# Editing an antibody Fv against a LuxR-type helix-turn-helix protein

An arginine stood out from one helix of the target, met by a tyrosine and an aspartate of the antibody, with more arginines close by. The target was an HTH luxR-type domain-containing protein from Streptosporangiaceae, possibly just one domain of it. All structures and binding effects here were computed, not measured.

Target: MSFSEVVARSEVARSEVVRKELDIERAGLTDDELLLLAELAKGVTVDRVGRRLDVSGRTVRRRLRGICDRIGVATAIEAVAWAARRRLI

Starting Fv: VH: QVQLQETGGGLVQPGGSMKISCVTSGFTFSSYYMSWVRQSPGKGLEWVAEIENKADGGTTYYAPSVKGRFTVSRDDSQNMVYLQMNNLRAEDTGIYYCAQVNDDSDAMAYWGQGTTVTVSS VL: DIVLTQTPLTLPVSPGQRATISCRASQSLVKFDEKFLNWYQQKPGQPPKLLVHAATNLASGVPARFSGSGSGTDFTLTIHPVEPEDFATYYCQQAIIFPYTFGGGTKLEIK

A model of the two together, with the target as the first chain:
Amino acid sequence: MSFSEVVARSEVARSEVVRKELDIERAGLTDDELLLLAELAKGVTVDRVGRRLDVSGRTVRRRLRGICDRIGVATAIEAVAWAARRRLI
Amino acid sequence: QVQLQETGGGLVQPGGSMKISCVTSGFTFSSYYMSWVRQSPGKGLEWVAEIENKADGGTTYYAPSVKGRFTVSRDDSQNMVYLQMNNLRAEDTGIYYCAQVNDDSDAMAYWGQGTTVTVSS
Amino acid sequence: DIVLTQTPLTLPVSPGQRATISCRASQSLVKFDEKFLNWYQQKPGQPPKLLVHAATNLASGVPARFSGSGSGTDFTLTIHPVEPEDFATYYCQQAIIFPYTFGGGTKLEIK
Repeated sequence: MSFSEVVARSEVARSEVVRKELDIERAGLTDDELLLLAELAKGVTVDRVGRRLDVSGRTVRRRLRGICDRIGVATAIEAVAWAARRRLI
Repeated sequence: QVQLQETGGGLVQPGGSMKISCVTSGFTFSSYYMSWVRQSPGKGLEWVAEIENKADGGTTYYAPSVKGRFTVSRDDSQNMVYLQMNNLRAEDTGIYYCAQVNDDSDAMAYWGQGTTVTVSS
Repeated sequence: DIVLTQTPLTLPVSPGQRATISCRASQSLVKFDEKFLNWYQQKPGQPPKLLVHAATNLASGVPARFSGSGSGTDFTLTIHPVEPEDFATYYCQQAIIFPYTFGGGTKLEIK
């Protein structure tokens, strides 16, 4: 294997690692889940978030609990802070 | 083994009040949301009310047709859910079911046998 | 309120055949990559029984001959093969916004 072939394979491997790290950084959150956090960051009630997203407030609370579990935080404000620090919202 | 049993139905005059109950067993009641659904020949299945578990705040929700007249409540120490019905109308007549709500999909996973409420002069 | 329209109202089939029941919603029942559509079976004198939740997930104890599919506004319950115990009325129900609403029902009858 030539030196040029070794370098090309290394660049492909780095690209795959970077893509995987970006996926990990987002923790697999969907665009709708990020929108949920963005609306919540405005300081409105869960029920108002639900009206803006065309779902029940109950659905918002359930999805928010799932988001918190996935990213390893305990509260809605921690989830919002987590996403804001990563500039995802 | 999950069991739900409604009681308290019967005949009531228009404008009257009635409280129906649902006793449950075979699951951790305090962890679940509970719904009331009614069924009549004229309107089919109609969702009436829902109450969240205490951990999520015990929030209550009502169909527009009953809001302001009906109150759903729960007693986690007795594994019971209640529906207080005031200012009853003929269109409230039907079979009333209580149901355990599935946390994953908001589906009504287990239903009681129902109790009949008849609003008639 | 979201209106759910079920077709057909009555579906005559013979045991062993395929039954296909349609539910159409007046607006999308999809959010968060989740499908807020449930299916129930009801036999005379009994309460409804959950068959399918979130459009495609079979409830516990429901036989594999039942399947749910669809997305957006169009959803389908399929029974294949139909067994004698499957003759009943089937209802769809949306759980995306309050008030939750049910379809009018489809009665599966022996042909």

Numbering is sequential along each chain. Antibody residues are marked heavy or light, and all others belong to the target. Each mutant was built on and compared with the reference, the best design so far.

## 1. Light F32G

Light F32G was predicted to impair binding. In CDR-L1, light Phe32 had nestled among Asp32, Glu33, Leu36, Val55, Thr59 and Arg63, its backbone hydrogen-bonding to Asp32 and Arg63. With glycine the complex could not be modelled reliably, suggesting that the ring helped seat the antibody.

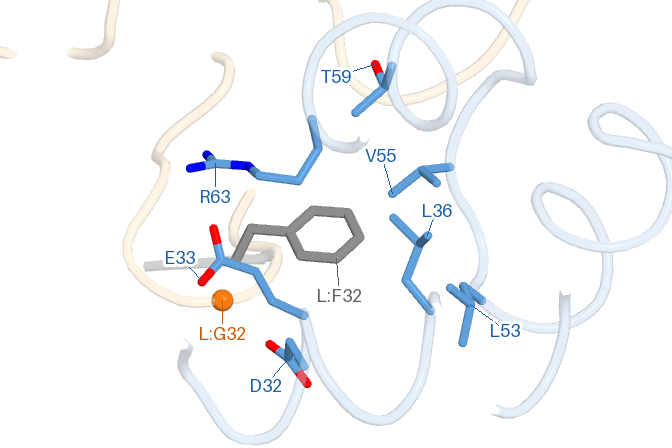
Light F32G laid onto the earlier pose, old side chain gray and new orange, with target residues including Leu36, Val55 and Arg63 in blue. Only one of the repeated predictions is pictured each time, with dashes for its possible hydrogen bonds; the text follows the consensus of the predictions, so the two can differ.

## 2. Heavy Y33F + D56L

With heavy Y33F + D56L, predicted binding was about the same, and the reference stayed. Heavy Phe33 in CDR-H1 lay against Arg58 as the tyrosine had, while heavy Leu56 in CDR-H2 gave up a salt bridge and only grazed Arg65. Neither the hydroxyl nor that bridge seemed essential.

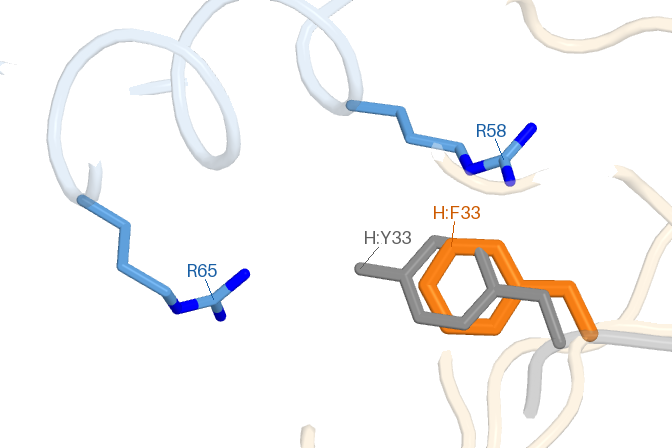
Heavy Y33F with target Arg58 and Arg65.

## 3. Heavy D103T

Under heavy D103T, the modelled interaction was favoured, and this mutant became the reference. Aspartate and threonine alike only brushed Arg62 from CDR-H3, so the contacts did not explain the gain.

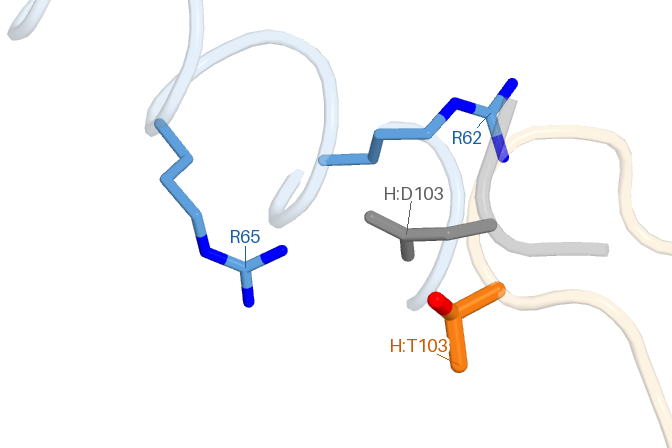
Heavy D103T with target Arg62 and Arg65.

## 4. Light F32H + F98G

The light F32H + F98G form performed far worse than the reference in the prediction and had no dependable placement. Light Phe98 in CDR-L3 had rested on Ser56. The smaller, polar histidine may have filled the light Phe32 niche poorly, but the edits were not separated.

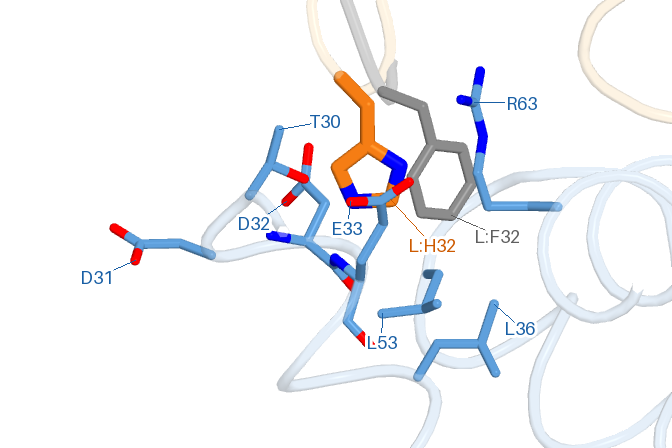
Light F32H laid onto the earlier pose, with target residues including Asp32, Leu36 and Arg63.

## 5. Heavy Y33L + light E34I

Heavy Y33L + light E34I was expected to impair binding. Heavy Leu33 still reached Arg58, but light Ile34 in CDR-L1 hardly met Arg63, where the glutamate had formed salt bridges with Arg62 and Arg63. Losing that charge pairing was the likelier cost, though the leucine may have contributed.

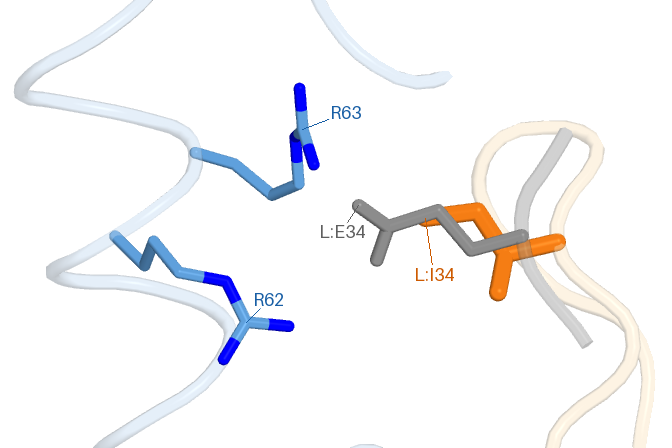
Light E34I with target Arg62 and Arg63.

## 6. Heavy N53S + light I96L

With heavy N53S + light I96L, binding would probably be compromised. Heavy position 53 in CDR-H2 had no lasting target contact either way. In CDR-L3, light Leu96 kept the backbone hydrogen bond to Ser56 but lost isoleucine's fit against Val55, perhaps through its different branching. Contacts also came and went elsewhere, blurring the cause.

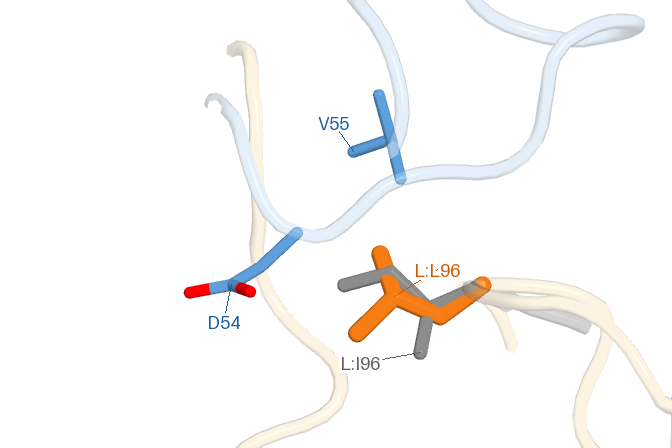
Light I96L with target Asp54 and Val55.

## 7. Heavy D104E

Under heavy D104E, the computed interaction was essentially unaffected, and the edit was not kept. Both acids merely skimmed Arg62 from CDR-H3, so the extra methylene apparently offered nothing.

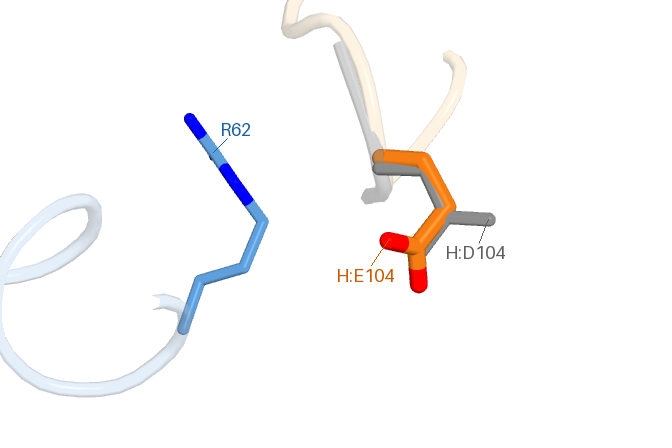
Heavy D104E with target Arg62.

## 8. Light F36R

The light F36R form was predicted to perform worse than the reference. Light Phe36 in CDR-L1 had leaned on Thr59, whereas arginine put a positive charge beside Arg62, and light Phe32 lost touch with Val55. Repulsion and lost packing plausibly both counted in this background.

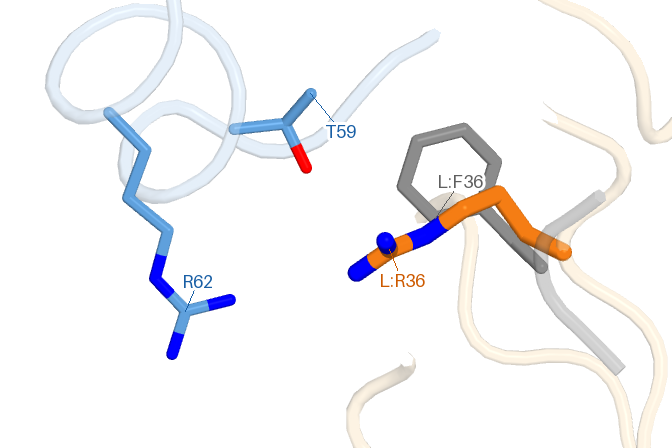
Light F36R with target Thr59 and Arg62.

## 9. Heavy D106V + light I97V

Heavy D106V + light I97V weakened predicted binding. In CDR-H3, heavy Val106 lay against Arg58 but could not replace the aspartate's salt bridges to Arg58 and Arg62. Light Val97 in CDR-L3 kept the contact with Val55 and also met Asp54, so suspicion fell mainly on the lost acid.

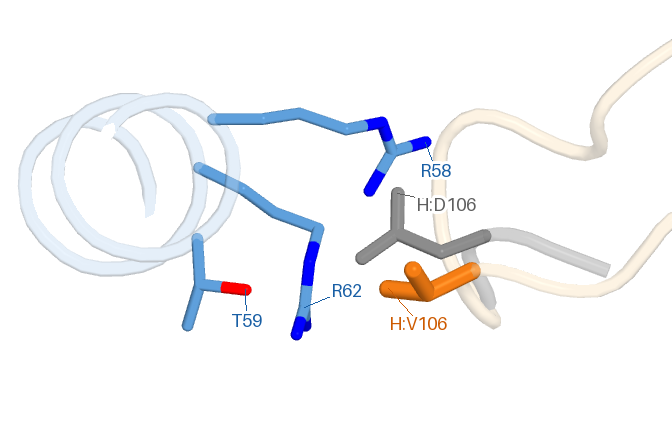
Heavy D106V with target Arg58, Thr59 and Arg62.

## 10. Light F98S

With light F98S, predicted binding improved, giving a new reference. The serine left Ser56 and found no steady partner. Elsewhere, heavy Asp56 settled against Arg61 with a backbone hydrogen bond, heavy Tyr61 lost its bond to that arginine, light Lys31 left Asp32, and heavy Glu52 approached the like-charged Asp47. Removing the ring may have let the antibody resettle, but these mixed changes gave no clear explanation.

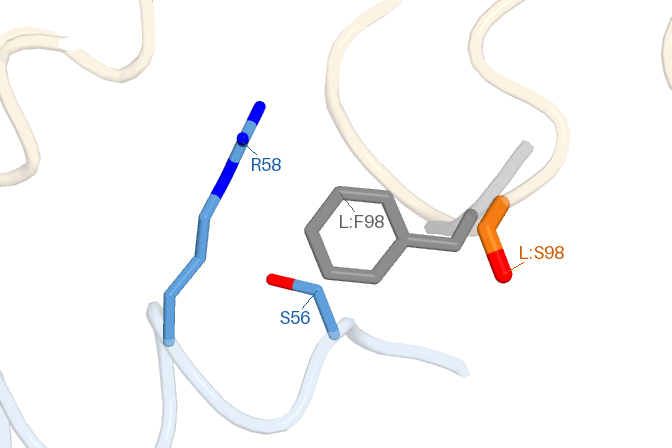
Light F98S with target Ser56 and Arg58.

## 11. Heavy D106P + light F36Y

Under heavy D106P + light F36Y, the modelled interaction was disfavoured. Light Tyr36 preserved the contact with Thr59, while heavy Pro106 only grazed Arg58 and Arg62. The missing salt bridges again looked responsible, although proline could also have constrained the loop.

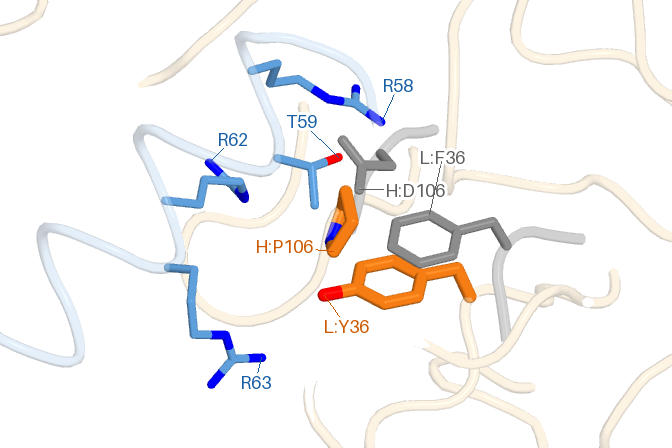
Heavy D106P + light F36Y with target Arg58, Thr59, Arg62 and Arg63.

## 12. Light F32M + Y100Q

The light F32M + Y100Q form fared far worse than the reference in the prediction. Light Met32 touched Asp32, Leu53 and Arg63 but no longer Glu33, Leu36, Val55 or Thr59. In CDR-L3, light Gln100 scarcely reached Arg58, where tyrosine had covered both it and Ser56. Flexible chains seemed poor substitutes for broad rings, though either edit could have dominated.

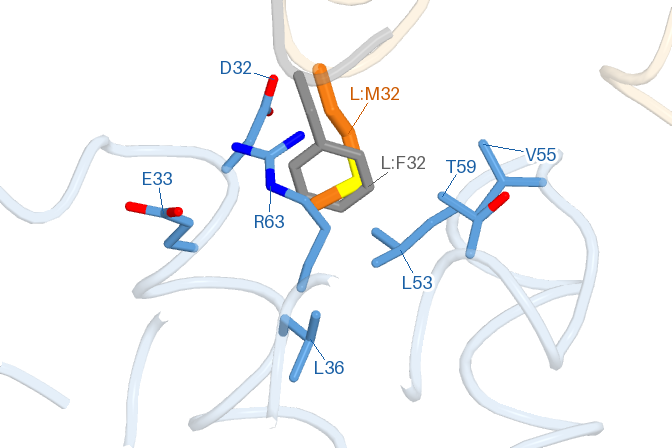
Light F32M with target residues including Leu36, Leu53, Val55 and Arg63.

## 13. Heavy Y33N + D56Y

Heavy Y33N + D56Y was computed to impair binding. Heavy Asn33 made only glancing contact with Arg58, and heavy Tyr56 stayed against Arg61 without the backbone hydrogen bond. Alongside the phenylalanine and leucine mutants, this hinted that Arg58 preferred an aromatic face at heavy position 33, although that position was never edited alone.

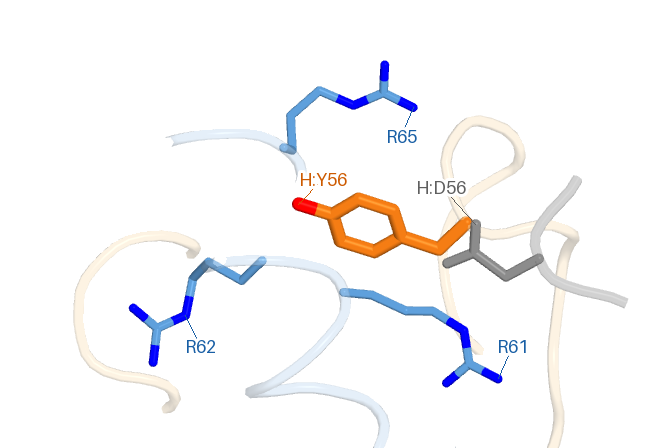
Heavy D56Y with target Arg61, Arg62 and Arg65.

## 14. Light K31M

With light K31M, binding would probably be severely compromised. Light Lys31 in CDR-L1 had lain along Leu53 and Val55, but methionine turned up against Arg65 and Cys68, and heavy Tyr61 lost Asp47. Since the side chains are similar in length, the lysine's charged tip may have helped position the loop.

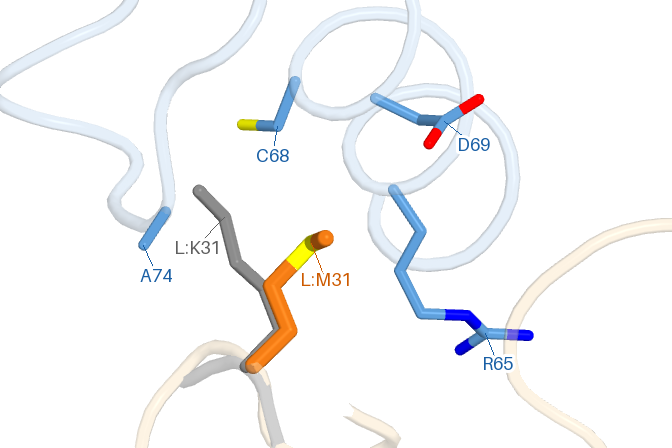
Light K31M, the old binder laid onto the new pose, with target Arg65, Cys68, Asp69 and Ala74.

## 15. Heavy A109D + light F36R

Under heavy A109D + light F36R, the predicted interaction was favoured, and both edits entered the reference. Heavy position 109 in CDR-H3 made no steady target contact before or after, and light Arg36 again traded Thr59 for a place near Arg62. Light Ser98 gained hydrogen bonds to Arg51 and heavy Asp106 gained packing against Arg58, while light Lys31 lost Leu53 and light Phe32 its backbone bond to Asp32.

The new acid may have offset the added positive charge. However, light F98S had also arrived since light F36R was tried alone, so neither edit could take the credit.

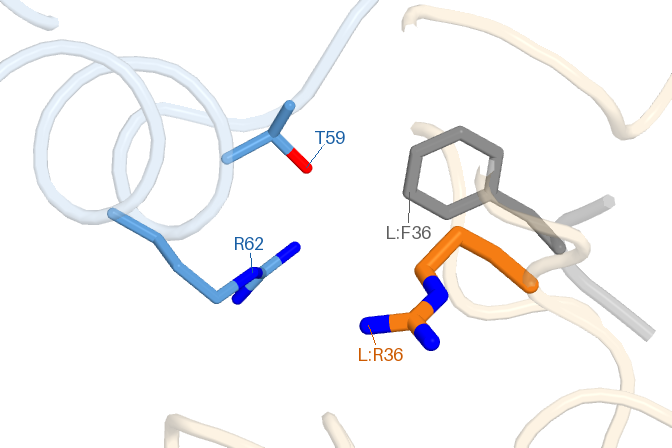
Light F36R with target Thr59 and Arg62.

## 16. Light K31Y

The light K31Y form performed far worse than the reference in the model. The pose shifted, leaving light Tyr31 just brushing Ala76 where lysine had met Val55. Light Phe32 also lost Val55, and light Ser98 lost Arg51. As with methionine, an uncharged replacement seemed unable to hold the arrangement.

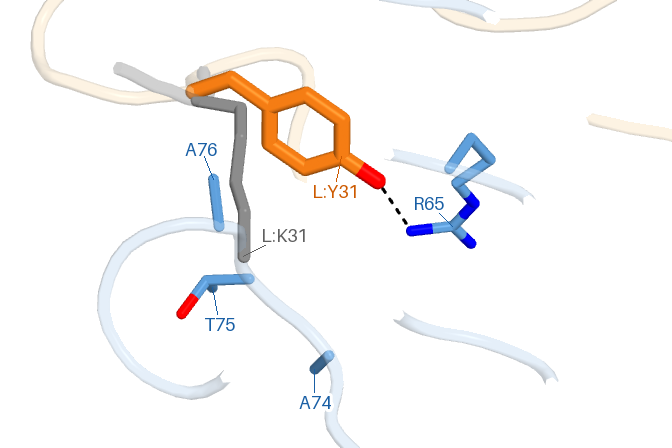
Light K31Y, the old binder laid onto the new pose, with target Arg65, Ala74, Thr75 and Ala76.

## 17. Heavy D106A

Heavy D106A was predicted to impair binding greatly, and no trustworthy pose emerged. Alanine removed the carboxylate that had bridged Arg58 and Arg62. This lone edit supported what the valine and proline mutants had suggested about the value of that acid.

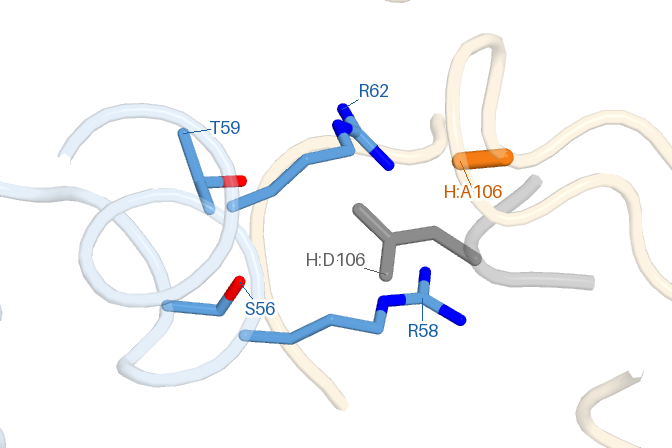
Heavy D106A with target Ser56, Arg58, Thr59 and Arg62.

## What the target wanted

The best design was mutant 15, carrying heavy D103T + A109D and light F36R + F98S. Its predicted binding was far better than the start's, with a confidently modelled interface.

Final Fv: VH: QVQLQETGGGLVQPGGSMKISCVTSGFTFSSYYMSWVRQSPGKGLEWVAEIENKADGGTTYYAPSVKGRFTVSRDDSQNMVYLQMNNLRAEDTGIYYCAQVNTDSDAMDYWGQGTTVTVSS VL: DIVLTQTPLTLPVSPGQRATISCRASQSLVKFDEKRLNWYQQKPGQPPKLLVHAATNLASGVPARFSGSGSGTDFTLTIHPVEPEDFATYYCQQAIISPYTFGGGTKLEIK

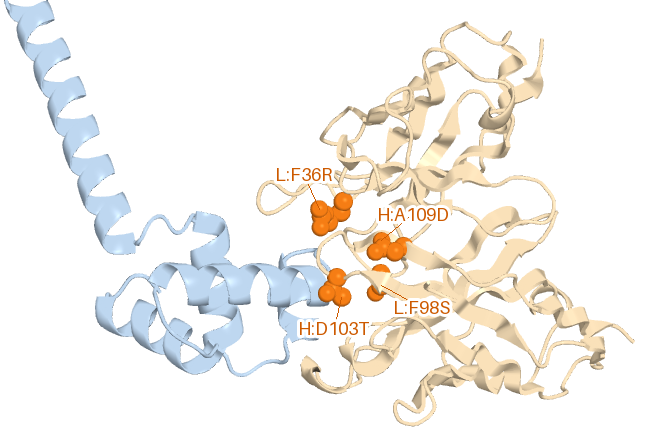
The final complex, target pale blue and antibody pale orange, with side chains that differ from the start as orange spheres.

The predictions favoured acids facing the target's arginines, most clearly heavy Asp106 at Arg58 and Arg62, and probably light Glu34 at Arg62 and Arg63. In the final model, heavy Glu50, Glu52 and Asp104 also paired with Arg58, Arg61 and Arg65, respectively. Around Val55, the predictions favoured phenylalanine at light 32, lysine at light 31 and, less certainly, isoleucine at light 96. Rings at heavy 33 and light 100 appeared to suit Arg58.

Serine was preferred to phenylalanine at light 98, and threonine to aspartate at heavy 103, so more bulk or acid did not automatically help. Light Arg36 was favoured only in a design that also had heavy Asp109 and light Ser98. Above all, the predictions argued against neutralising heavy Asp106 or replacing light Lys31 or Phe32.